Designing an antibody Fv against LeuO

The target is the HTH-type transcriptional regulator LeuO, from Pseudomonadota: MTDLCKLDLNLLKAFVVLLDECNVSRSAQRLSVTQPAMSGILNRLRESFNDPLFVRVQHGMQPTDRAIELGKIARQILTDTPLSTNTPQQAGCLK

The starting binder is an antibody Fv: VH: EVQLVQSGGGLVQPGRSLRLSCTASGFTYNNLAYSWVRQAPGKGLEWVGFIDSKKQSYTTEYAASVKGRFTISRDDSKSIAYLQMNSLKTEDTAVYYCTRSHLHKIYWGQGTLVTVSS VL: DVVMTQSPLSLPVTPGEPASISCRSSQSLLTDEGENALDWYLQKPGQSPQLLIYLASNRASGVPDRFSGSGSGTDFTLKISRVEAEDVGVYYCMQSIDYDSVTFGPGTKVDIK

Backbone model:
Amino acid sequence: MTDLCKLDLNLLKAFVVLLDECNVSRSAQRLSVTQPAMSGILNRLRESFNDPLFVRVQHGMQPTDRAIELGKIARQILTDTPLSTNTPQQAGCLK
Amino acid sequence: EVQLVQSGGGLVQPGRSLRLSCTASGFTYNNLAYSWVRQAPGKGLEWVGFIDSKKQSYTTEYAASVKGRFTISRDDSKSIAYLQMNSLKTEDTAVYYCTRSHLHKIYWGQGTLVTVSS
Amino acid sequence: DVVMTQSPLSLPVTPGEPASISCRSSQSLLTDEGENALDWYLQKPGQSPQLLIYLASNRASGVPDRFSGSGSGTDFTLKISRVEAEDVGVYYCMQSIDYDSVTFGPGTKVDIK
């Protein structure tokens, strides 16, 4: 696994928005960026994880198995606002 | 085993209605669309339309040739998609396929013949 | 609407020889993400269509490496390096550049001799 903790917080939020929407246009609207900017964010995420993360199909985008797995971790990191001494991985991600 | 099993075809007169069903089984990822594709006898493939998943708010789109006459719906509790075909024309005579895509795997139903003839 | 054309519409082939099919679209199929929304399908006699190539150049799972796709924008090519008897059927290109419409090409019938 590439380290989710090495992504900046804004890329991690964008990744979760992409997982929620499975749509570049709606993700761009939700993040208040242009569609080309959102496509650039997706490309940076793909490079960081060395995975397509989302594949274009006939009528939309679908997450890869790796994106689904990473998504579970990313959502937990984003919802765990307070640092906890029992979760060193979360503490590392917040540094 | 992933399968799409179709039912509901047959012979009908112009102006009548038919409903086709497509039952999905074995899919491990449930946020998938259903698409319908038809093929008139001896002719090429023609996309009919699709219905997206609940995550995509069940958005539908239709080919111009069927818009306003055909309606696609789904019942996720039964893993079934429907194609309601109203105001049928002789030009609607075709084998109808339901399809689903997961990543880059395309699953096709066995096809259902619909014949519209007086 | 995006108009799709294919050339040739009929392609008699000799087993062991190469074959090439052209597909053209009335508008660019290149997405903002740098992918071409163009797929190739084969429908063998009496069968449902099967995906051969997705996004212009990627072979689908289980598709032999004698099949390759190329092209970008409006012009695309499917090549079979050495045709086998099992490759007989109708080959369709399909565009999905906009999520709200899909168009198949008219098909290219590949037949032995």

The site centers on target strands and a connecting loop running from Val55 to Pro63, along with residues Leu19 to Arg26 and a helix bearing Gln35 and Ser39. Binder residues are marked HC (heavy chain) or LC (light chain) and numbered sequentially along each chain; unmarked residues are the target's. Each mutant is compared with the parent, the best design so far. However plausible, the structures and binding effects described here are computed, not measured.

1. Does HC L32I improve complementarity with the target? No, binding is predicted to worsen. In CDR-H1, HC Leu32 only grazes Gln62, whereas isoleucine packs against it. HC Tyr29 also gains contact with Gln62, and HC Ser101 with Val57. However, HC Lys55 ends up near Arg75, and repulsion between these positive charges may outweigh the added packing. The edit is dropped.

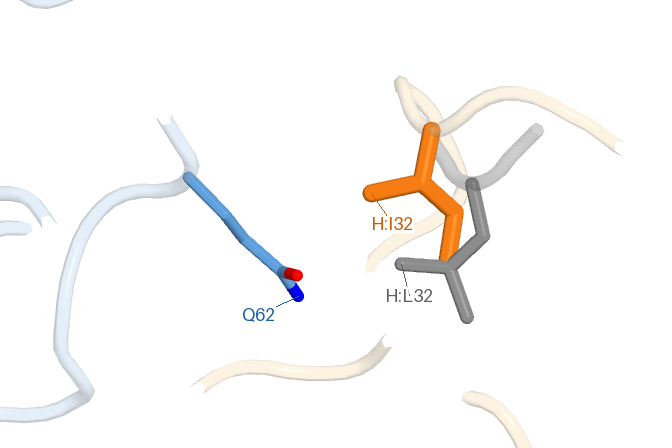
HC L32I beside Gln62, with the old side chain in gray, the new one in orange and target residues in blue. Throughout, dashed lines are the polar contacts of just the one model drawn; the text follows the consensus of the predictions, so the two can differ.

2. What does LC S96F do to binding? It enhances predicted binding. In CDR-L3, LC Ser96 packs against Gln58 and hydrogen-bonds to Arg56 through its backbone. Phenylalanine keeps these interactions and extends the packing to Arg56 and Val57. The broad ring probably covers surface that serine cannot reach, more than offsetting the lost contact between LC Thr31 and Arg56. This mutant becomes the parent.

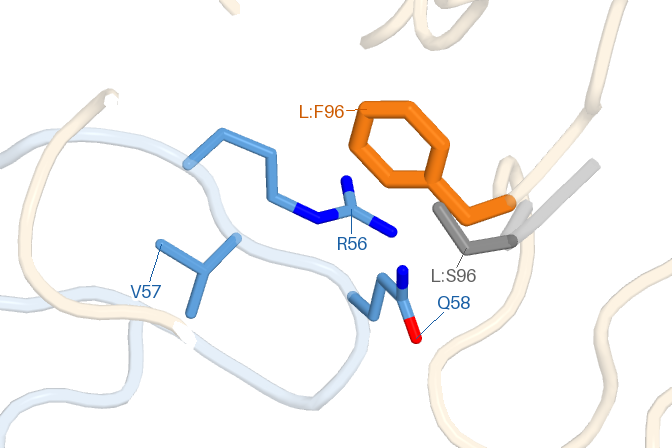
LC S96F with Arg56, Val57 and Gln58.

3. Does LC E33G make the binder stickier? No, it is predicted to be less sticky. LC Glu33, in CDR-L1, packs against Ser39 and hydrogen-bonds to it. Glycine has no side chain to accept that bond and scarcely reaches the serine, so the loop likely loses a useful hold on this helix. The glutamate stays.

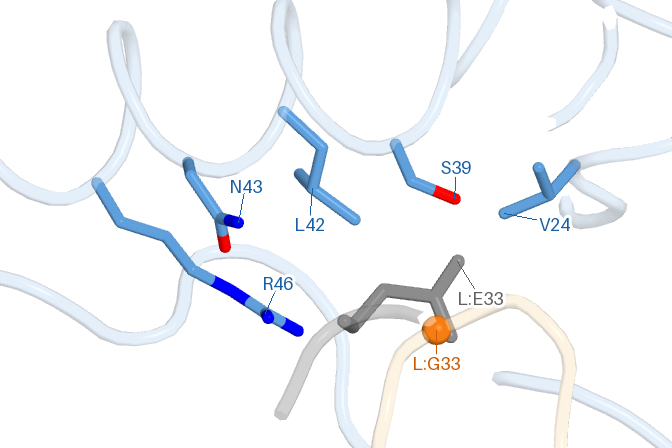
LC E33G with Ser39 and nearby Val24, Leu42, Asn43 and Arg46.

4. Does HC Q56G render the binder less effective? No, it is predicted to be about equally effective. HC Gln56, in CDR-H2, hydrogen-bonds to Arg26 and the backbone of Glu21. Glycine makes no lasting contact, and neighboring HC Lys55 shifts its packing from Asp20 to Cys22. The glutamine's bonds apparently add little, perhaps because water can replace them. The parent is kept.

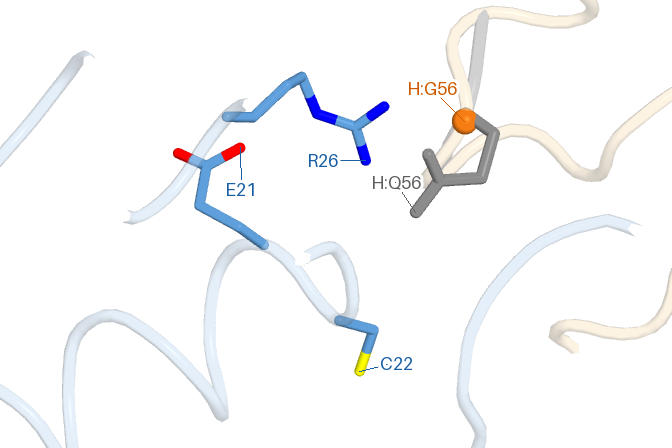
HC Q56G with Glu21, Cys22 and Arg26.

5. Does HC Q56N improve complementarity at the interface? No, predicted binding is essentially unchanged. The shorter amide still hydrogen-bonds to Arg26 but no longer to the Glu21 backbone. As with glycine, that bond seems dispensable. The edit is not carried forward.

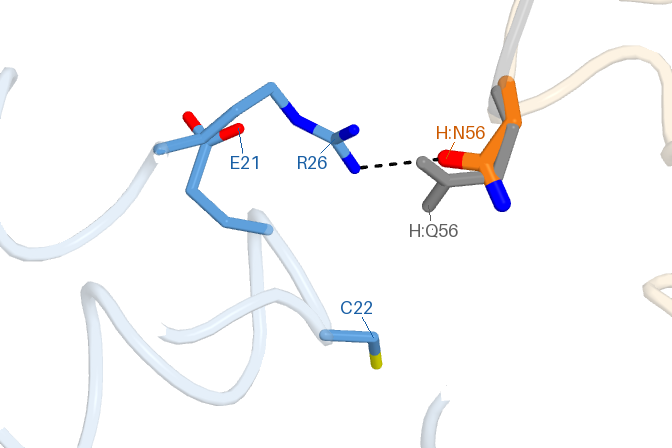
HC Q56N with Glu21, Cys22 and Arg26.

6. How does HC S35D affect binding? It enhances binding in the prediction. HC Ser35, in CDR-H1, only brushes Gln58. Aspartate packs against His59 and hydrogen-bonds to it, and a carboxylate is a natural partner for a histidine ring NH. HC Ala33 loses contact with His59, but LC Tyr99 gains a backbone hydrogen bond to it and packs against Asn23, while LC Leu55 meets Arg56. A firmer hold on His59 probably explains the gain. This is the new parent.

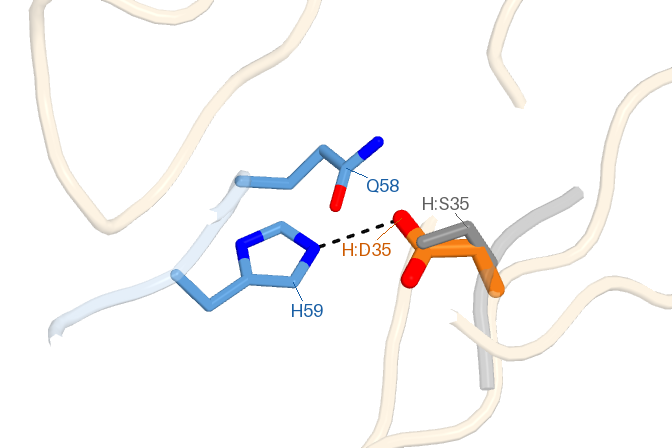
HC S35D with Gln58 and His59.

7. Does HC S101L make the binder stickier to LeuO? No, the modelled mutant is less sticky. In the parent, this CDR-H3 serine hydrogen-bonds to Gln58 and, through its backbone, to Gln62. Leucine keeps the backbone bond and packs against Val57, but has no hydroxyl for Gln58, which bonds to HC Asp35 instead. LC Tyr99 also loses its packing on Asn23, Arg56 and Gly60, suggesting that the added bulk disturbs the wider fit. The serine stays.

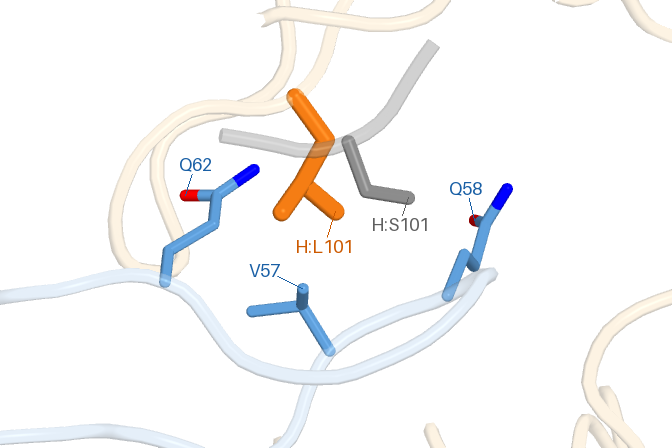
HC S101L with Val57, Gln58 and Gln62.

8. Does HC F50T render the binder less effective? Yes, it is predicted to be less effective. HC Phe50, in CDR-H2, packs against His59. Threonine keeps contact and adds a hydrogen bond, while LC Leu55 loses its packing on Arg56. The new bond seems a poor trade for a large nonpolar ring against the histidine. The edit is dropped.

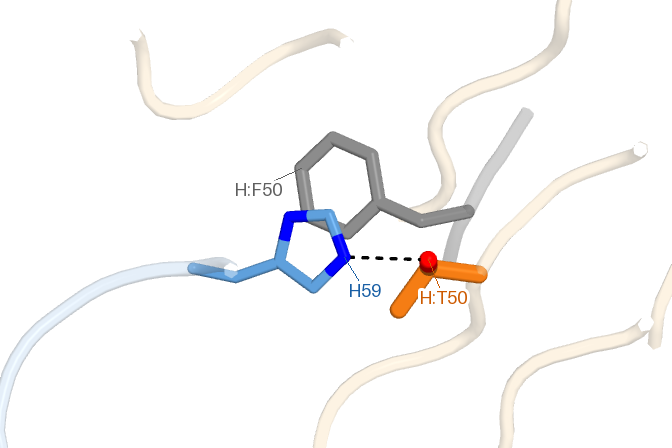
HC F50T beside His59.

9. Does HC Q56H improve the fit to the target? No, computed binding is about the same. Like asparagine, histidine retains the hydrogen bond to Arg26 and gives up the one to the Glu21 backbone. The position appears tolerant of quite different side chains. The parent is kept.

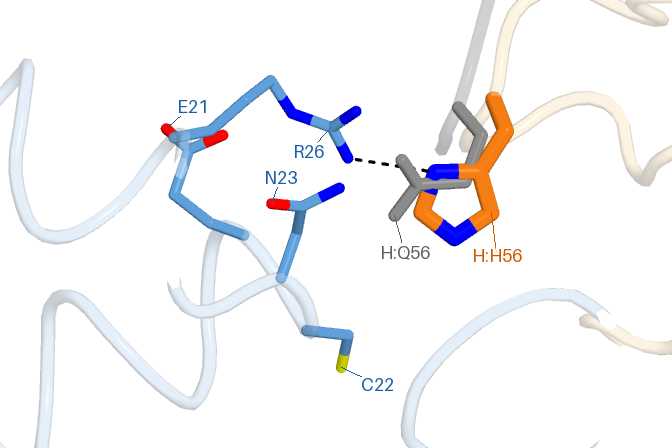
HC Q56H with Glu21, Cys22, Asn23 and Arg26.

10. What does HC D52N do to binding? It leaves predicted binding about unchanged. HC Asp52, in CDR-H2, makes only glancing contact with His59. Asparagine, a neutral residue of similar size that can donate as well as accept, hydrogen-bonds to the His59 backbone. That bond brings no clear benefit here, and the parent stays as it is.

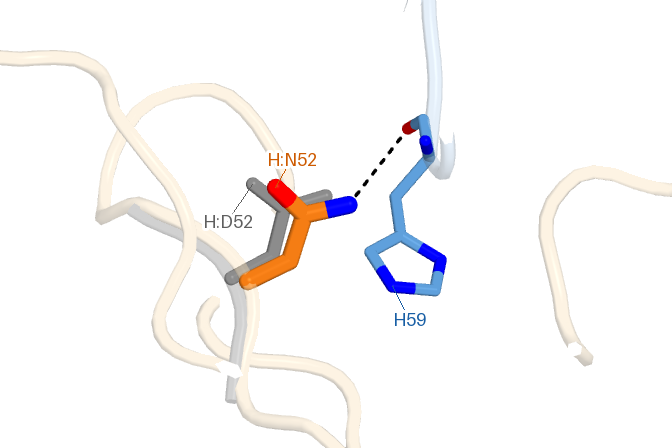
HC D52N beside His59.

11. Does HC F50L make the binder stickier? No, it is expected to be less sticky. Leucine still packs against His59, but LC Val102 loses contact with Gln58. Hydrophobicity alone appears insufficient: the size and flat face of phenylalanine may both suit the histidine and support the surrounding packing. The phenylalanine stays.

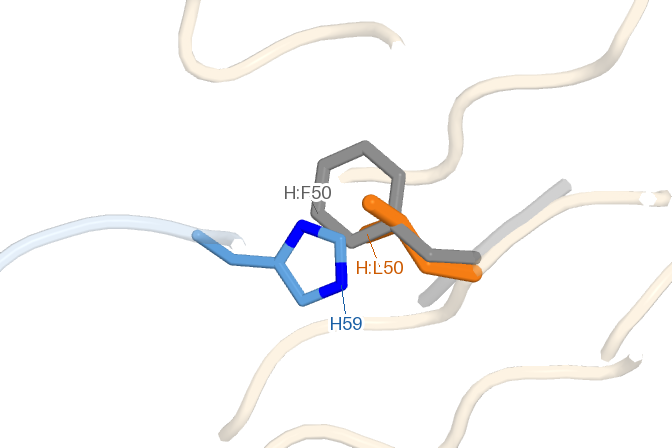
HC F50L beside His59.

12. Does HC D35A + HC F50V + LC D100T render the binder less effective? Yes, it is predicted to be far less effective. The mutant cannot be placed reliably on the target, so its contacts are unknown. In the parent, HC Asp35 and HC Phe50 both engage His59, which LC Asp100 in CDR-L3 only skims. Removing the carboxylate and the ring together plausibly dismantles the histidine's pocket, but no edit can be singled out. None is kept.

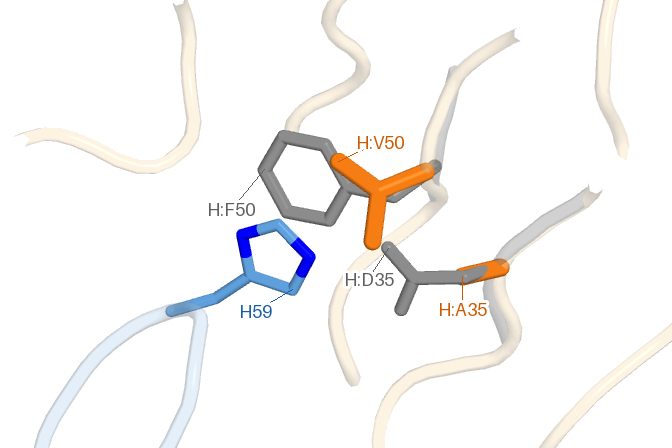
HC D35A + HC F50V near His59, with the mutant overlaid on the parent's pose.

13. Does HC L32I + HC D52N + HC Q56H improve complementarity? Yes, predicted binding improves. HC Ile32 barely reaches Gln62, much like the leucine. HC Asn52 adds a hydrogen bond to the His59 backbone. HC His56 keeps the bond to Arg26 and exchanges the Glu21 bond for packing on Cys22. Elsewhere, HC Tyr29 packs against Gln62, HC Ala33 returns to His59 and HC Lys55 bonds to the Asp20 backbone, while LC Leu55 leaves Arg56. None of these edits helped alone, although HC L32I was tested on an earlier parent. Small adjustments may be reinforcing one another, so the credit goes to the set, which is carried into the new parent.

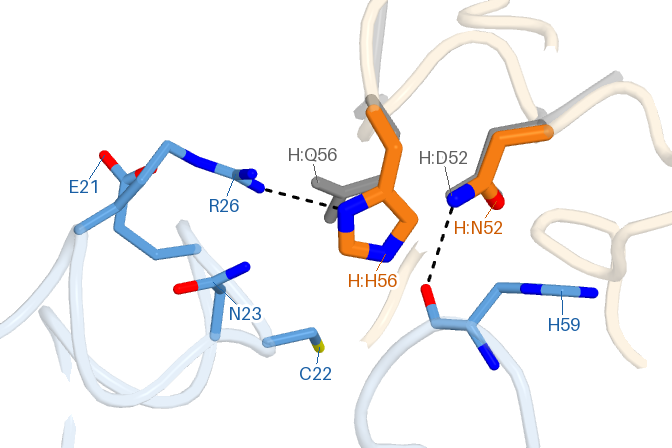
HC Q56H + HC D52N with Glu21, Cys22, Asn23, Arg26 and His59.

14. How does HC F50H affect binding? It is predicted to impair binding. Histidine, like phenylalanine, packs against His59, and it adds a hydrogen bond. LC Thr31 and LC Tyr99 gain interactions with Arg56, but LC Phe96 loses its backbone bond there. HC Ser101 also loses its bond to Gln58, and LC Glu33 its packing on Val24. A smaller, polar ring apparently cannot support the same arrangement. The edit is dropped.

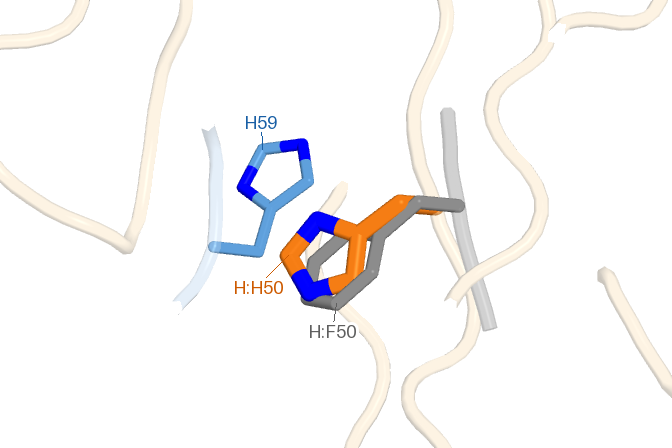
HC F50H beside His59.

15. Does HC I32V + HC D35F + LC S101Q make the binder stickier? No, it is predicted to be far less sticky, and no dependable bound structure emerges. In the parent, HC Ile32 lies at the fringe of Gln62, and LC Ser101, in CDR-L3, at the fringe of His59. HC Asp35 bonds directly to His59, so replacing it with a bulky nonpolar ring is a likely cause, though the edits are not tested separately. The parent is kept.

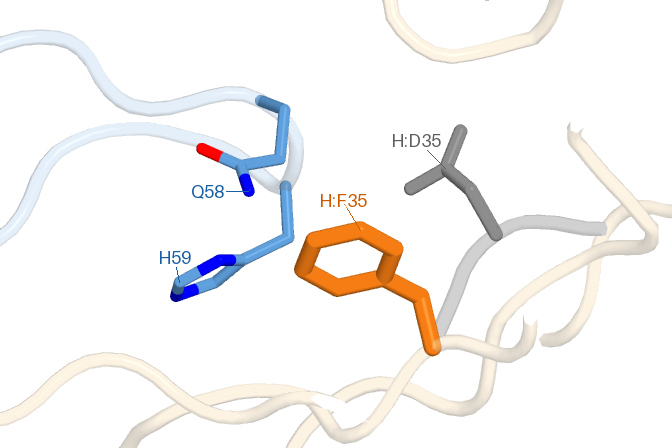
HC D35F with Gln58 and His59.

The best design overall is mutant 13, which carries HC L32I + HC S35D + HC D52N + HC Q56H + LC S96F. It has a confidently modelled interface and is predicted to bind far better than the starting Fv.

Its sequence is: VH: EVQLVQSGGGLVQPGRSLRLSCTASGFTYNNIAYDWVRQAPGKGLEWVGFINSKKHSYTTEYAASVKGRFTISRDDSKSIAYLQMNSLKTEDTAVYYCTRSHLHKIYWGQGTLVTVSS VL: DVVMTQSPLSLPVTPGEPASISCRSSQSLLTDEGENALDWYLQKPGQSPQLLIYLASNRASGVPDRFSGSGSGTDFTLKISRVEAEDVGVYYCMQFIDYDSVTFGPGTKVDIK

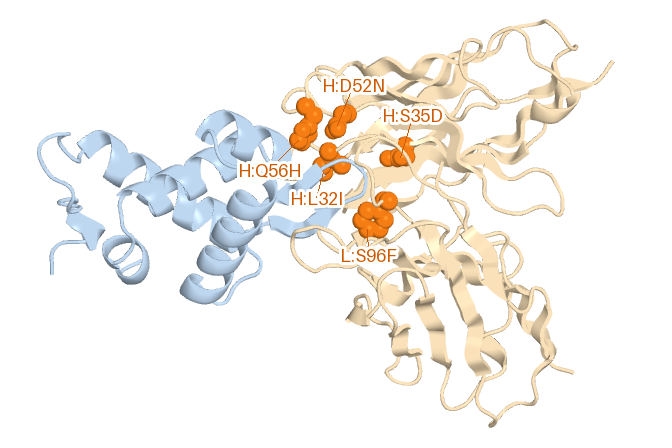
The final complex, with the target in pale blue, the binder in pale orange and the side chains that differ from the start as orange spheres.

The predictions favor a binder that encloses the target's Val55 to Pro63 segment, especially His59. That histidine is best served by aspartate at HC 35 for hydrogen bonding and phenylalanine at HC 50 for packing. A large aromatic side chain at LC 96 covers Arg56 to Gln58, a small hydroxyl-bearing one at HC 101 suits Gln58, and glutamate at LC 33 holds Ser39. LC Tyr99 and HC Leu103 add packing and backbone bonds along the central segment. HC 56 is tolerant, and histidine there is favored only in combination with HC Ile32 and HC Asn52.

The predictions argue against smaller or more polar residues at HC 50, even those that add a hydrogen bond, and against leucine at HC 101 or glycine at LC 33. Bringing HC Lys55 close to Arg75 may also carry a cost. The largest predicted losses come from combined edits that remove HC Asp35, so its pairing with His59 is best preserved.